Editing a minibinder against a ribonuclease P protein

The starting design was a 76-residue minibinder that laid its second strand along a strand of its target, the ribonuclease P protein component from Gemmatimonadaceae. All structures and outcomes described here came from computation, not experiment.

Target sequence: MQAVRREGKRIRTDHLEVRALASLLPYARVGFVVPKYKHSGVARNQLKRRLREIVRTRLLATLPPGDVVIRSNPAAYAASFEQLVAELEAAGERARRALAARGA

Starting binder sequence: LPMIIPDENGKPFELYDAEAMEGLEITEEIQKEIEKFRKRIERAYRKGDYDKVDEIYDEFDNYLEKQKEIQELENQ

Structure prediction before any mutation:
């Protein structure tokens, strides 16, 4: 069902894995996979807030229709906000190109 | 949950926790609560109150975790 998580174009950064796959929907969807690992629920929620903010402020306006899933790795809990911004901007640009190159 | 997409499509852009519902049976009651949360998040987004959006997502995540615990106990 969630083919993006298994079949999407993979873009890996130091703290994140971004997958993008064309979809039949006429709008973009962004999902987060933020495993708790050995961290608290509070820490997990804080990391999700940072990723949501970055997607909202830096990526959302330019994403074409398609499915994008952002997975954090364990080290992401220690990443600075600036590191995550830079990684998502770079990965977002690559995802945009992948979705635009082969529109479904 | 839905978010306004700025391109010509005009459809909401979903931001969601892809793992949030794993292992959770979506009953009619839970689905109604999910819809209430969705509407609260949409309203906060339309007002540009992003701190409120984050608060509601935290409430939603806590709600789902509690429901998973309840169902896990019921299955024992």
């Amino acid at each position: 069902m969630q083919a993006v998580r298994r079949e999407g174009k993979r873009i890996r950064t130091d703290h994140l894995e971004v997958r993008a796959l064309a979809s039949l929907l006429p709008y973009a969807r962004v999902g987060f996979v933020v495993p708790k690992y050995k961290h608290s629920g509070v820490a997990r929620n804080q990391l999700k807030r940072r990723l949501r903010e970055i997607v909202r402020t830096r990526l959302l306006a330019t994403l074409p229709p398609g499915d994008v899933v952002i997975r954090s790795n364990p080290a992401a809990y220690a990443a600075s906000f600036e590191q995550l911004v830079a990684e998502l901007e770079a990965a977002g640009e690559r995802a945009r190109r992948a979705l635009a190159a082969r529109g479904a | 949950l839905p978010m306004i997409i700025p391109d010509e499509n005009g459809k909401p852009f979903e931001l969601y926790d892809a793992e949030a519902m794993e292992g959770l049976e979506i009953t009619e009651e839970i689905q109604k609560e999910i819809e209430k949360f969705r509407k609260r998040i949409e309203r906060a987004y339309r007002k540009g109150d992003y701190d409120k959006v984050d608060e509601i997502y935290d409430e939603f995540d806590n709600y789902l975790e509690k429901q998973k615990e309840i169902q896990e106990l019921e299955n024992q």

Binder E14, Y16 and A18 made backbone hydrogen bonds with target V30 and F32, while binder F13 and L15 packed on hydrophobic residues nearby. The binder's second helix faced a positively charged target helix, where binder D54, D58 and D61, along with D17 from the strand, formed salt bridges with target R44, K48, R49 and R52. Each step edited the current lead, the best design so far, and was compared with it. Edits always refer to binder residues.

Step 1. In D17S+E65R, the aspartate being replaced had bridged target R44 and K48, and the glutamate had grazed R44. Predicted affinity decreased, and the starting design remained the current lead. The variant had no reliable pose, but exchanging two acids for a neutral and a basic residue probably suited this positive surface poorly.

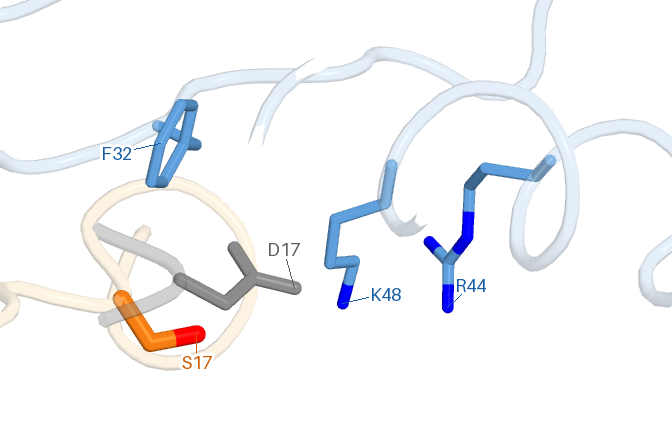
D17S near target F32, R44 and K48, with the old side chain gray, the new one orange and target residues blue. Only one of the repeated predictions is pictured each time, with dashes for its possible hydrogen bonds; a bond that most other predictions lack is treated as absent in the text.

Step 2. F13W+E19A changed a phenylalanine packed on target V30 and L60 and a glutamate lightly touching target F32, V34, P35 and R44. The pair was predicted to be strongly deleterious and was dropped. The binder could not be placed with confidence; tryptophan may have been too bulky, or the lost charge may have mattered.

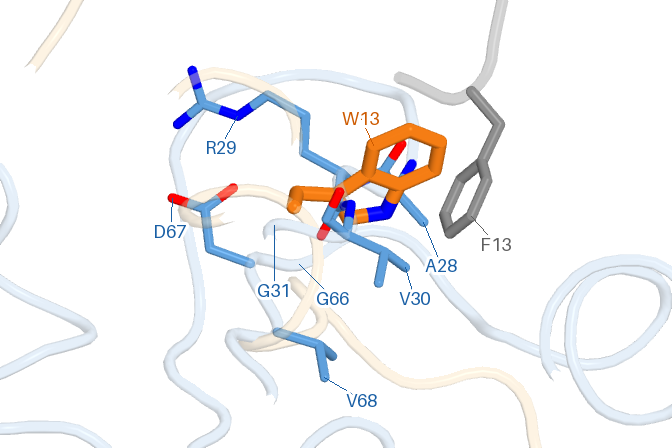
F13W, overlaid on the earlier pose, near target A28, R29, V30 and G31.

Step 3. N9A+N62W replaced one asparagine with no steady target contact and another that only brushed target N45. Predicted affinity fell, so neither edit was kept. The new pose was uncertain, and the sparse original contacts did not explain the loss.

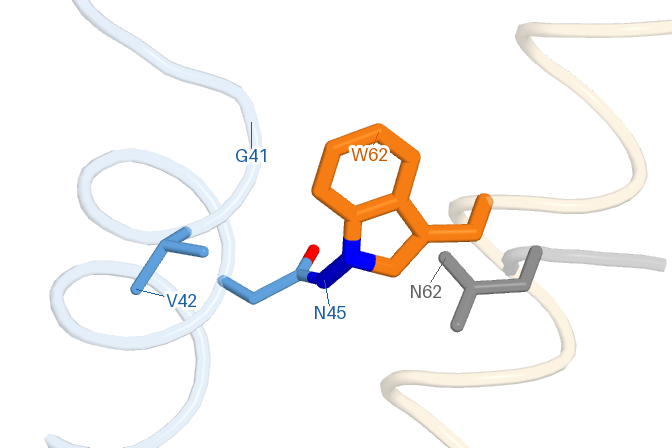
N62W near target G41, V42 and N45.

Step 4. I4P+D54Y altered a loop isoleucine without lasting target contact and an aspartate that packed on target R49 and bridged R52. This was predicted to be beneficial and became the current lead. Binder P4 packed on target Y27, while Y54 packed on target R49, R52 and E53 and hydrogen-bonded to R56. Binder D61 picked up a bridge to R52, and K11 a hydrogen bond to the backbone of target A61. A tyrosine ring can lie against long charged side chains, which plausibly helped, although the proline may share the credit.

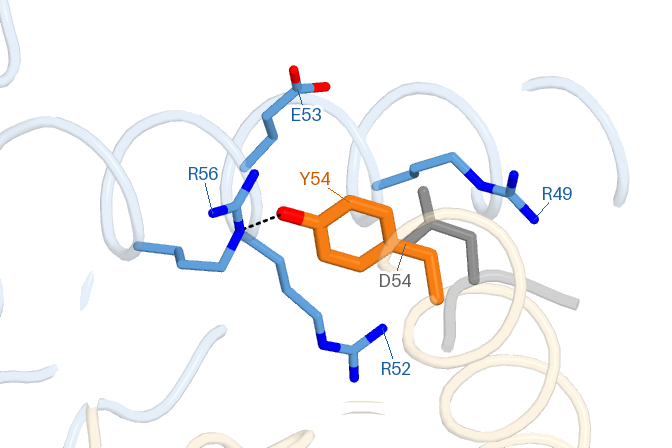
D54Y among target R49, R52, E53 and R56.

Step 5. P12V+D58T+D61S involved a proline resting on target Y27 and two aspartates: D58 packed on target N45 and bridged R49, and D61 bridged K48 and R52. Predicted affinity decreased sharply, and the current lead stood. No dependable pose emerged, perhaps because the binder's helix had lost much of its charge complementarity.

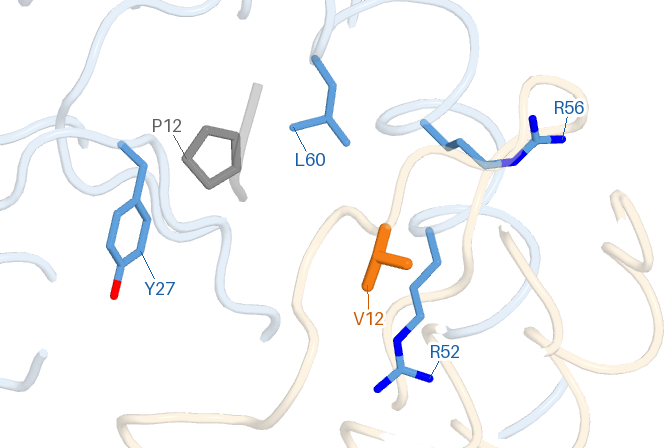
P12V, overlaid on the earlier pose, with target Y27, R52, R56 and L60.

Step 6. Next came E14L+Y16F+D58G. Both strand residues had paired with the target backbone; E14 also touched target Y27 and R29, and Y16 packed on target M1, R29, V30 and G31. D58 had bridged target R49. The set was predicted to be highly deleterious and was discarded. With the pose unresolved, the cause was unclear, though glycine both removes the charge and tends to destabilize helices.

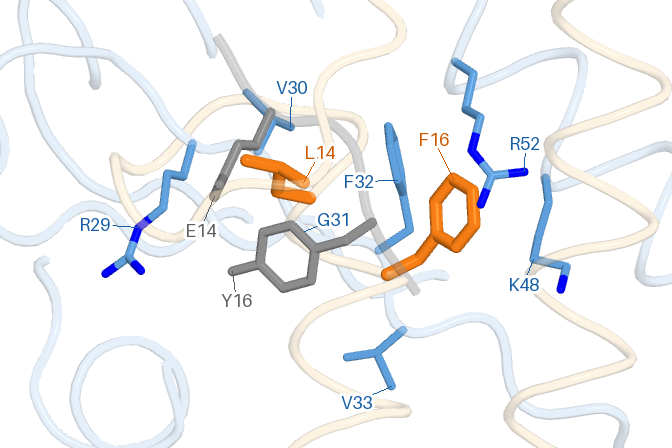
Y16F and E14L, overlaid on the earlier pose, near target R29, V30, G31 and F32.

Step 7. Y16F+D17I+Y54D changed the tyrosine lying over the target strand, the aspartate bridging target R44 and K48, and the tyrosine reaching target R56. A large decrease in predicted affinity ruled it out. There was no trustworthy pose to inspect, but undoing part of step 4 while placing a hydrophobic residue beside positive charges may have compounded the cost.

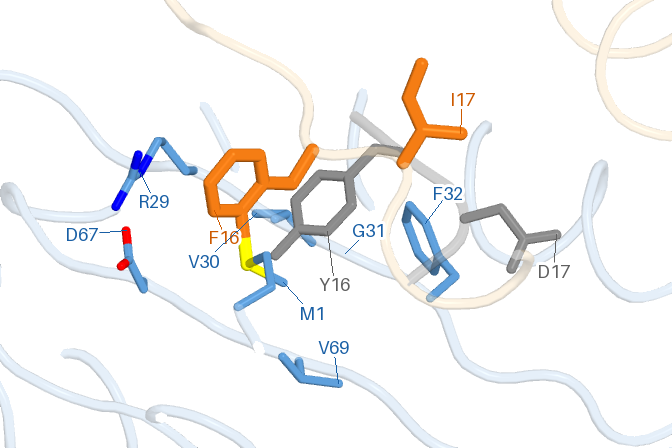
Y16F and D17I, with target M1, R29, V30, G31 and F32.

Step 8. Y16H+D61E again changed the ring packed on target M1 and R29 through G31, and lengthened the acid bridging target K48 and R52. The combination was predicted to be strongly deleterious and was set aside. Its placement was uncertain. Since the acid's charge was retained, its reach or the smaller, more polar ring might have been responsible.

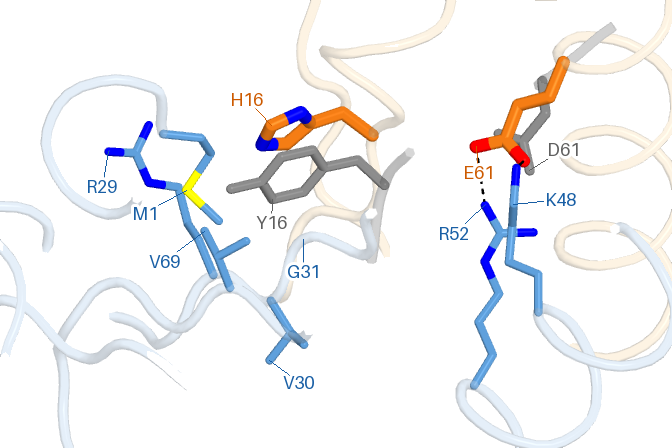
Y16H and D61E, with target R29, V30, G31, K48 and R52.

Step 9. In P12E+D61A, the proline had packed on target Y27 and the aspartate had paired with target K48 and R52. Predicted affinity dropped steeply, leaving the current lead unchanged. No convincing pose was found. Losing the D61 salt bridges was a plausible cause, though the edit at position 12 could have contributed.

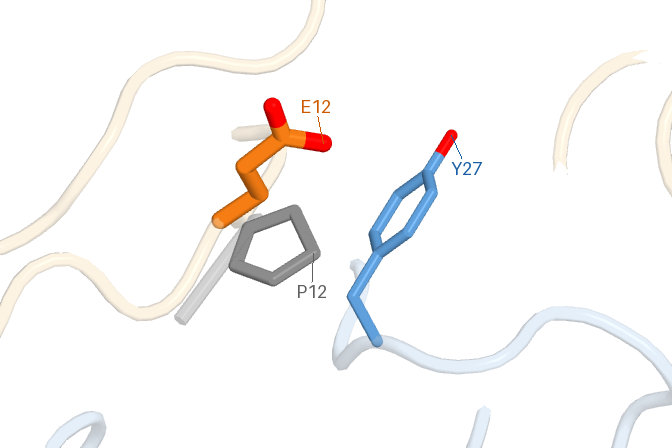
P12E beside target Y27.

Step 10. E14M+E55D+D58N replaced a glutamate that hydrogen-bonded to target Y27 and packed on Y27 and R29, another that grazed target R49, and the aspartate bridging R49. These edits were predicted to be deleterious and were not retained. Binder M14 preserved the packing and backbone pairing but not the bond to Y27, and D55 made no steady contact. N58 hydrogen-bonded to target R52, while binder Y54 shifted its packing from R49 to R56. A neutral amide was probably a poor substitute for the salt bridge.

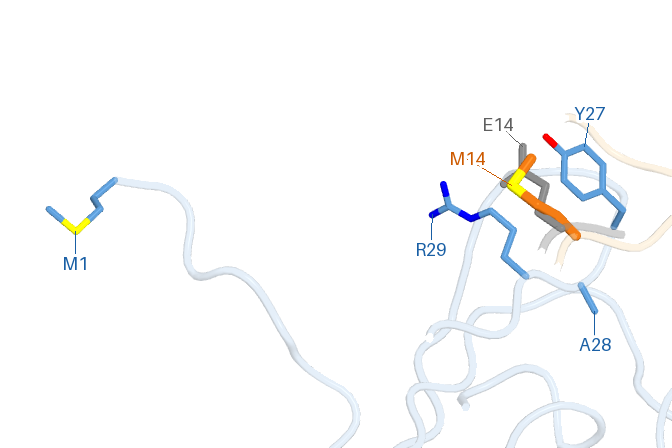
E14M beside target M1, Y27, A28 and R29.

Step 11. P4M+D58T exchanged the proline against target Y27 and the aspartate against target N45 and R49. Predicted affinity decreased greatly, and the variant was rejected. The pose was unreliable. Threonine lacks the charge and is a poor helix former, but loss of the proline's rigidity could also have mattered.

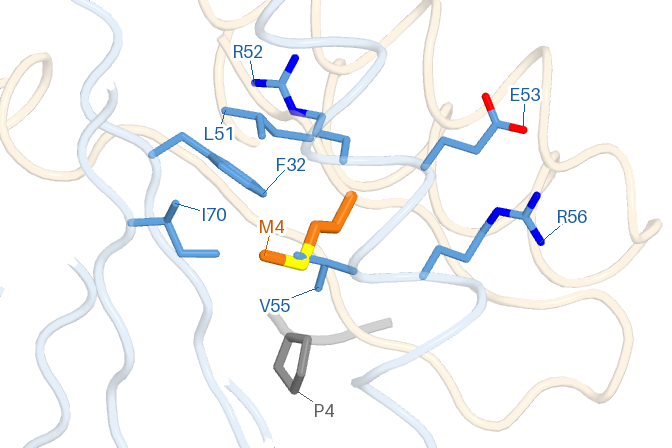
P4M, overlaid on the earlier pose, with target F32, R52, V55 and R56.

Step 12. E14F+Y50W put larger aromatic residues in place of the glutamate touching target Y27 and R29 and a tyrosine packed on target R56. The pair was predicted to be markedly deleterious, so the current lead stayed. Crowding at either site was conceivable, but no firm pose was available to show it.

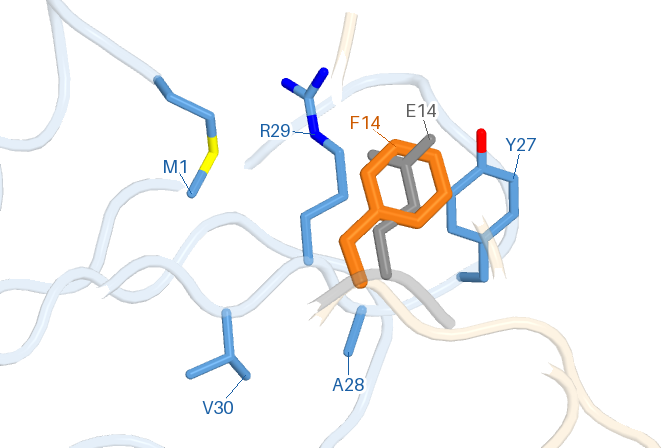
E14F near target Y27, A28, R29 and V30.

Step 13. L15F+D58G changed the leucine packed on target V30 and F32, together with the aspartate bridging target R49. Predicted affinity fell far below that of the current lead, which was kept. The binder had no well-defined placement. Because D58G had also appeared in step 6, the phenylalanine could not be singled out.

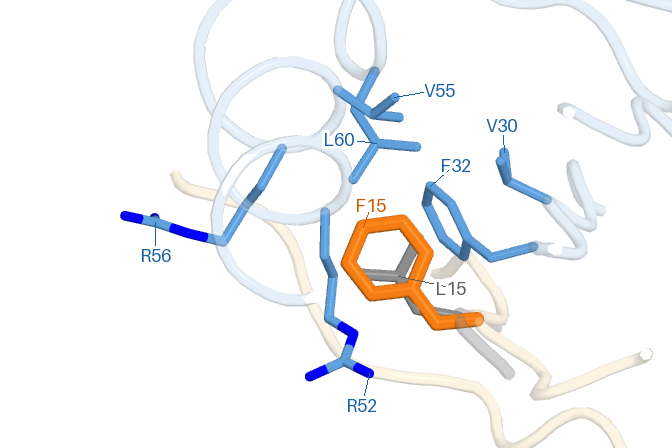
L15F among target V30, F32, R52, V55, R56 and L60.

Step 14. L15M+D17N changed the same leucine on target V30 and F32 and the aspartate bridging target R44 and K48. Predicted affinity increased greatly, making this the current lead. Binder M15 packed on target F32, R52, V55 and R56, and Y16 gained a hydrogen bond to target D67. N17 gave up the salt bridges and merely brushed F32. The flexible, unbranched methionine, reaching from the target's strand to its helix, seemed the likelier source of the gain, though it was never tested alone.

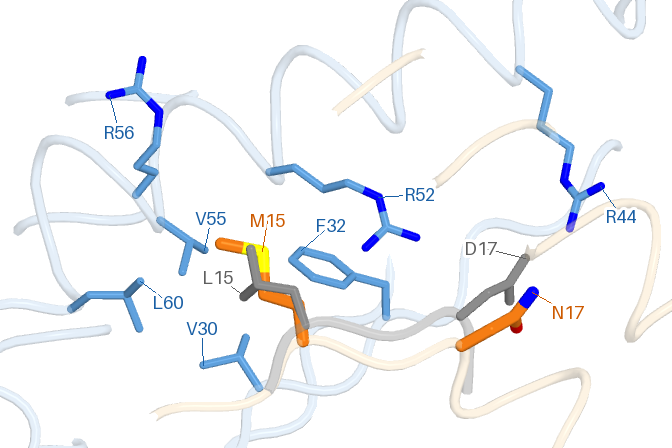
L15M and D17N, with target F32, R44, R52, V55 and R56.

Step 15. In E14A+R46K, the glutamate had paired with the backbone of target A28 and V30 and now also bridged R29; the arginine had no steady target contact. The edits were predicted to be strongly deleterious and were dropped. No reliable pose resulted, so the lost bridge could not be separated from an effect on the binder's own fold.

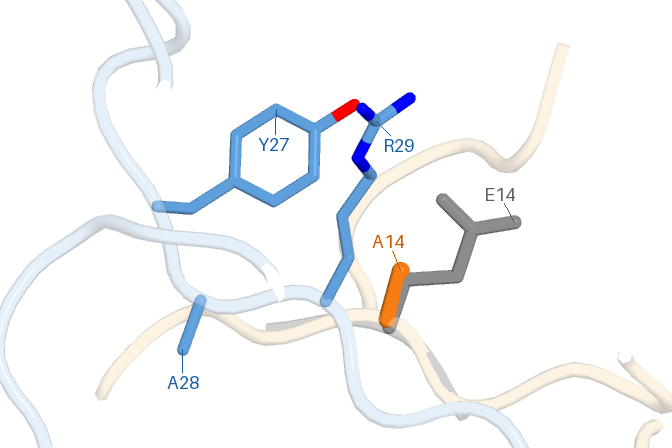
E14A beside target Y27, A28 and R29.

Step 16. E14Y+E22K+Y54W replaced glutamates bridging target R29 and R6, plus the tyrosine lying on target R49, R52 and E53. There was a large decrease in predicted affinity, and nothing was carried forward. The pose was indeterminate; added bulk and a charge reversal near a target arginine were both possible causes.

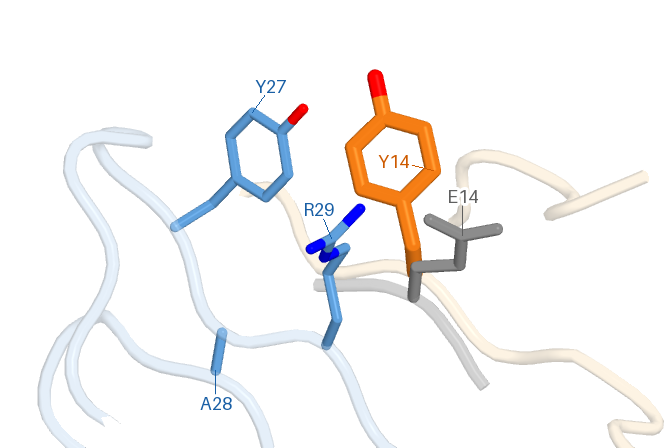
E14Y beside target Y27, A28 and R29.

Step 17. E8D+Y54I shortened a glutamate bridging target R56 and replaced the tyrosine that packed along the target helix and hydrogen-bonded to R56. This was predicted to be highly deleterious and was not adopted. Binder D8 kept its bridge, but I54 packed only on target R49, and M15 lost contact with R56. Despite some new contacts elsewhere, the result suggested that isoleucine could not replace tyrosine's broad ring and hydroxyl.

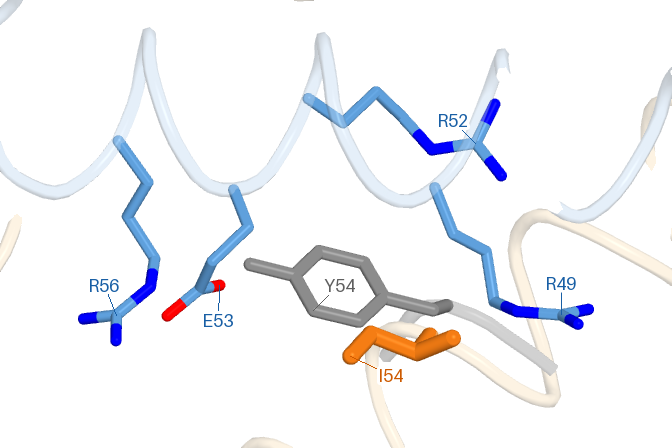
Y54I among target R49, R52, E53 and R56.

Step 18. P12K+E14A+N17D changed the proline on target Y27, the glutamate bridging target R29, and the asparagine grazing target F32. The set was predicted to be beneficial and became the current lead. Binder K12 still packed on Y27, and A14 kept the backbone pairing and packed on R29. D17 regained its bridges to target R44 and K48, and D58 added one to R52, although Y16 lost target D67. The restored charge probably helped. E14A had also been part of the loss in step 15, so its effect evidently could not be judged apart from its companions.

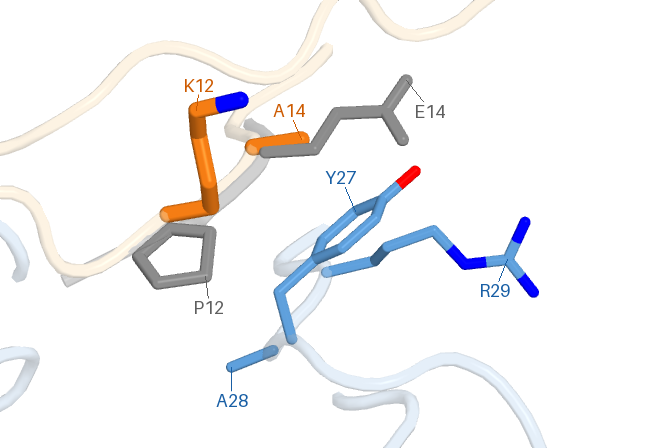
E14A and P12K beside target Y27, A28 and R29.

Step 19. Y16F+E19S removed the hydroxyl from the tyrosine packed on target M1 and R29 through G31, and replaced a glutamate now bridging target R44. Predicted affinity decreased sharply, and the current lead was retained. Binder F16 kept its backbone bonds but no longer packed on R29, while S19 made only glancing contacts. Binder K12, A14 and M15 also lost some packing. The missing bridge, a loosened strand, or both may explain the decline.

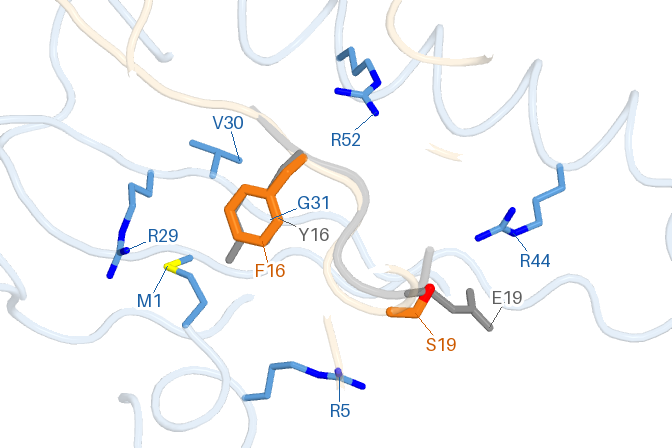
Y16F and E19S, with target M1, R5, R29, V30, G31 and R44.

The best design overall came from step 18 and carried I4P+P12K+E14A+L15M+D54Y relative to the start. Its interface was modelled with confidence, and its predicted affinity was far higher than the starting design's.

Final binder sequence: LPMPIPDENGKKFAMYDAEAMEGLEITEEIQKEIEKFRKRIERAYRKGDYDKVYEIYDEFDNYLEKQKEIQELENQ

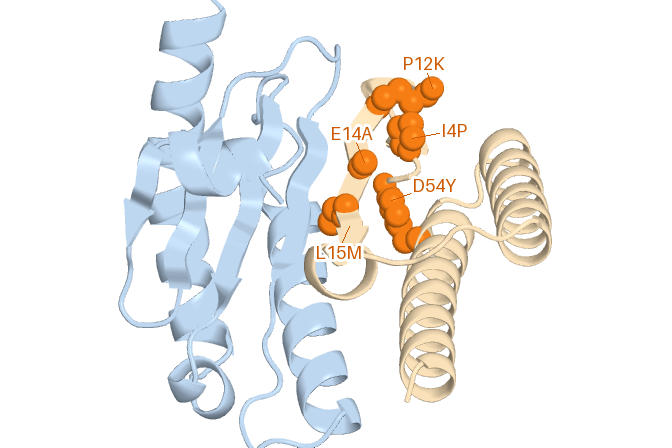
The final complex, with the target pale blue, the binder pale orange and side chains that differ from the start as orange spheres.

The predictions favored a binder that paired its backbone with target A28, V30 and F32 through positions 14, 16 and 18. Along that strand, they favored phenylalanine at 13 against target L60, a flexible methionine at 15 reaching the target helix, and tyrosine at 16. Alanine sufficed at 14 in the final context, and proline at 4 and lysine at 12 packed on target Y27.

Facing the basic helix, the predictions favored tyrosine at binder position 54 and acids at 17, 19, 58, 61 and 65, which met target R44, K48, R49 and R52. The acid at 17 was dispensable in one improved design, whereas every variant that altered 58 or 61 lowered predicted affinity. The predictions argued against neutralizing those two, replacing Y16 or Y54, or adding larger aromatic residues at 13 to 15. Because every step combined edits, these preferences remain inferences about individual positions.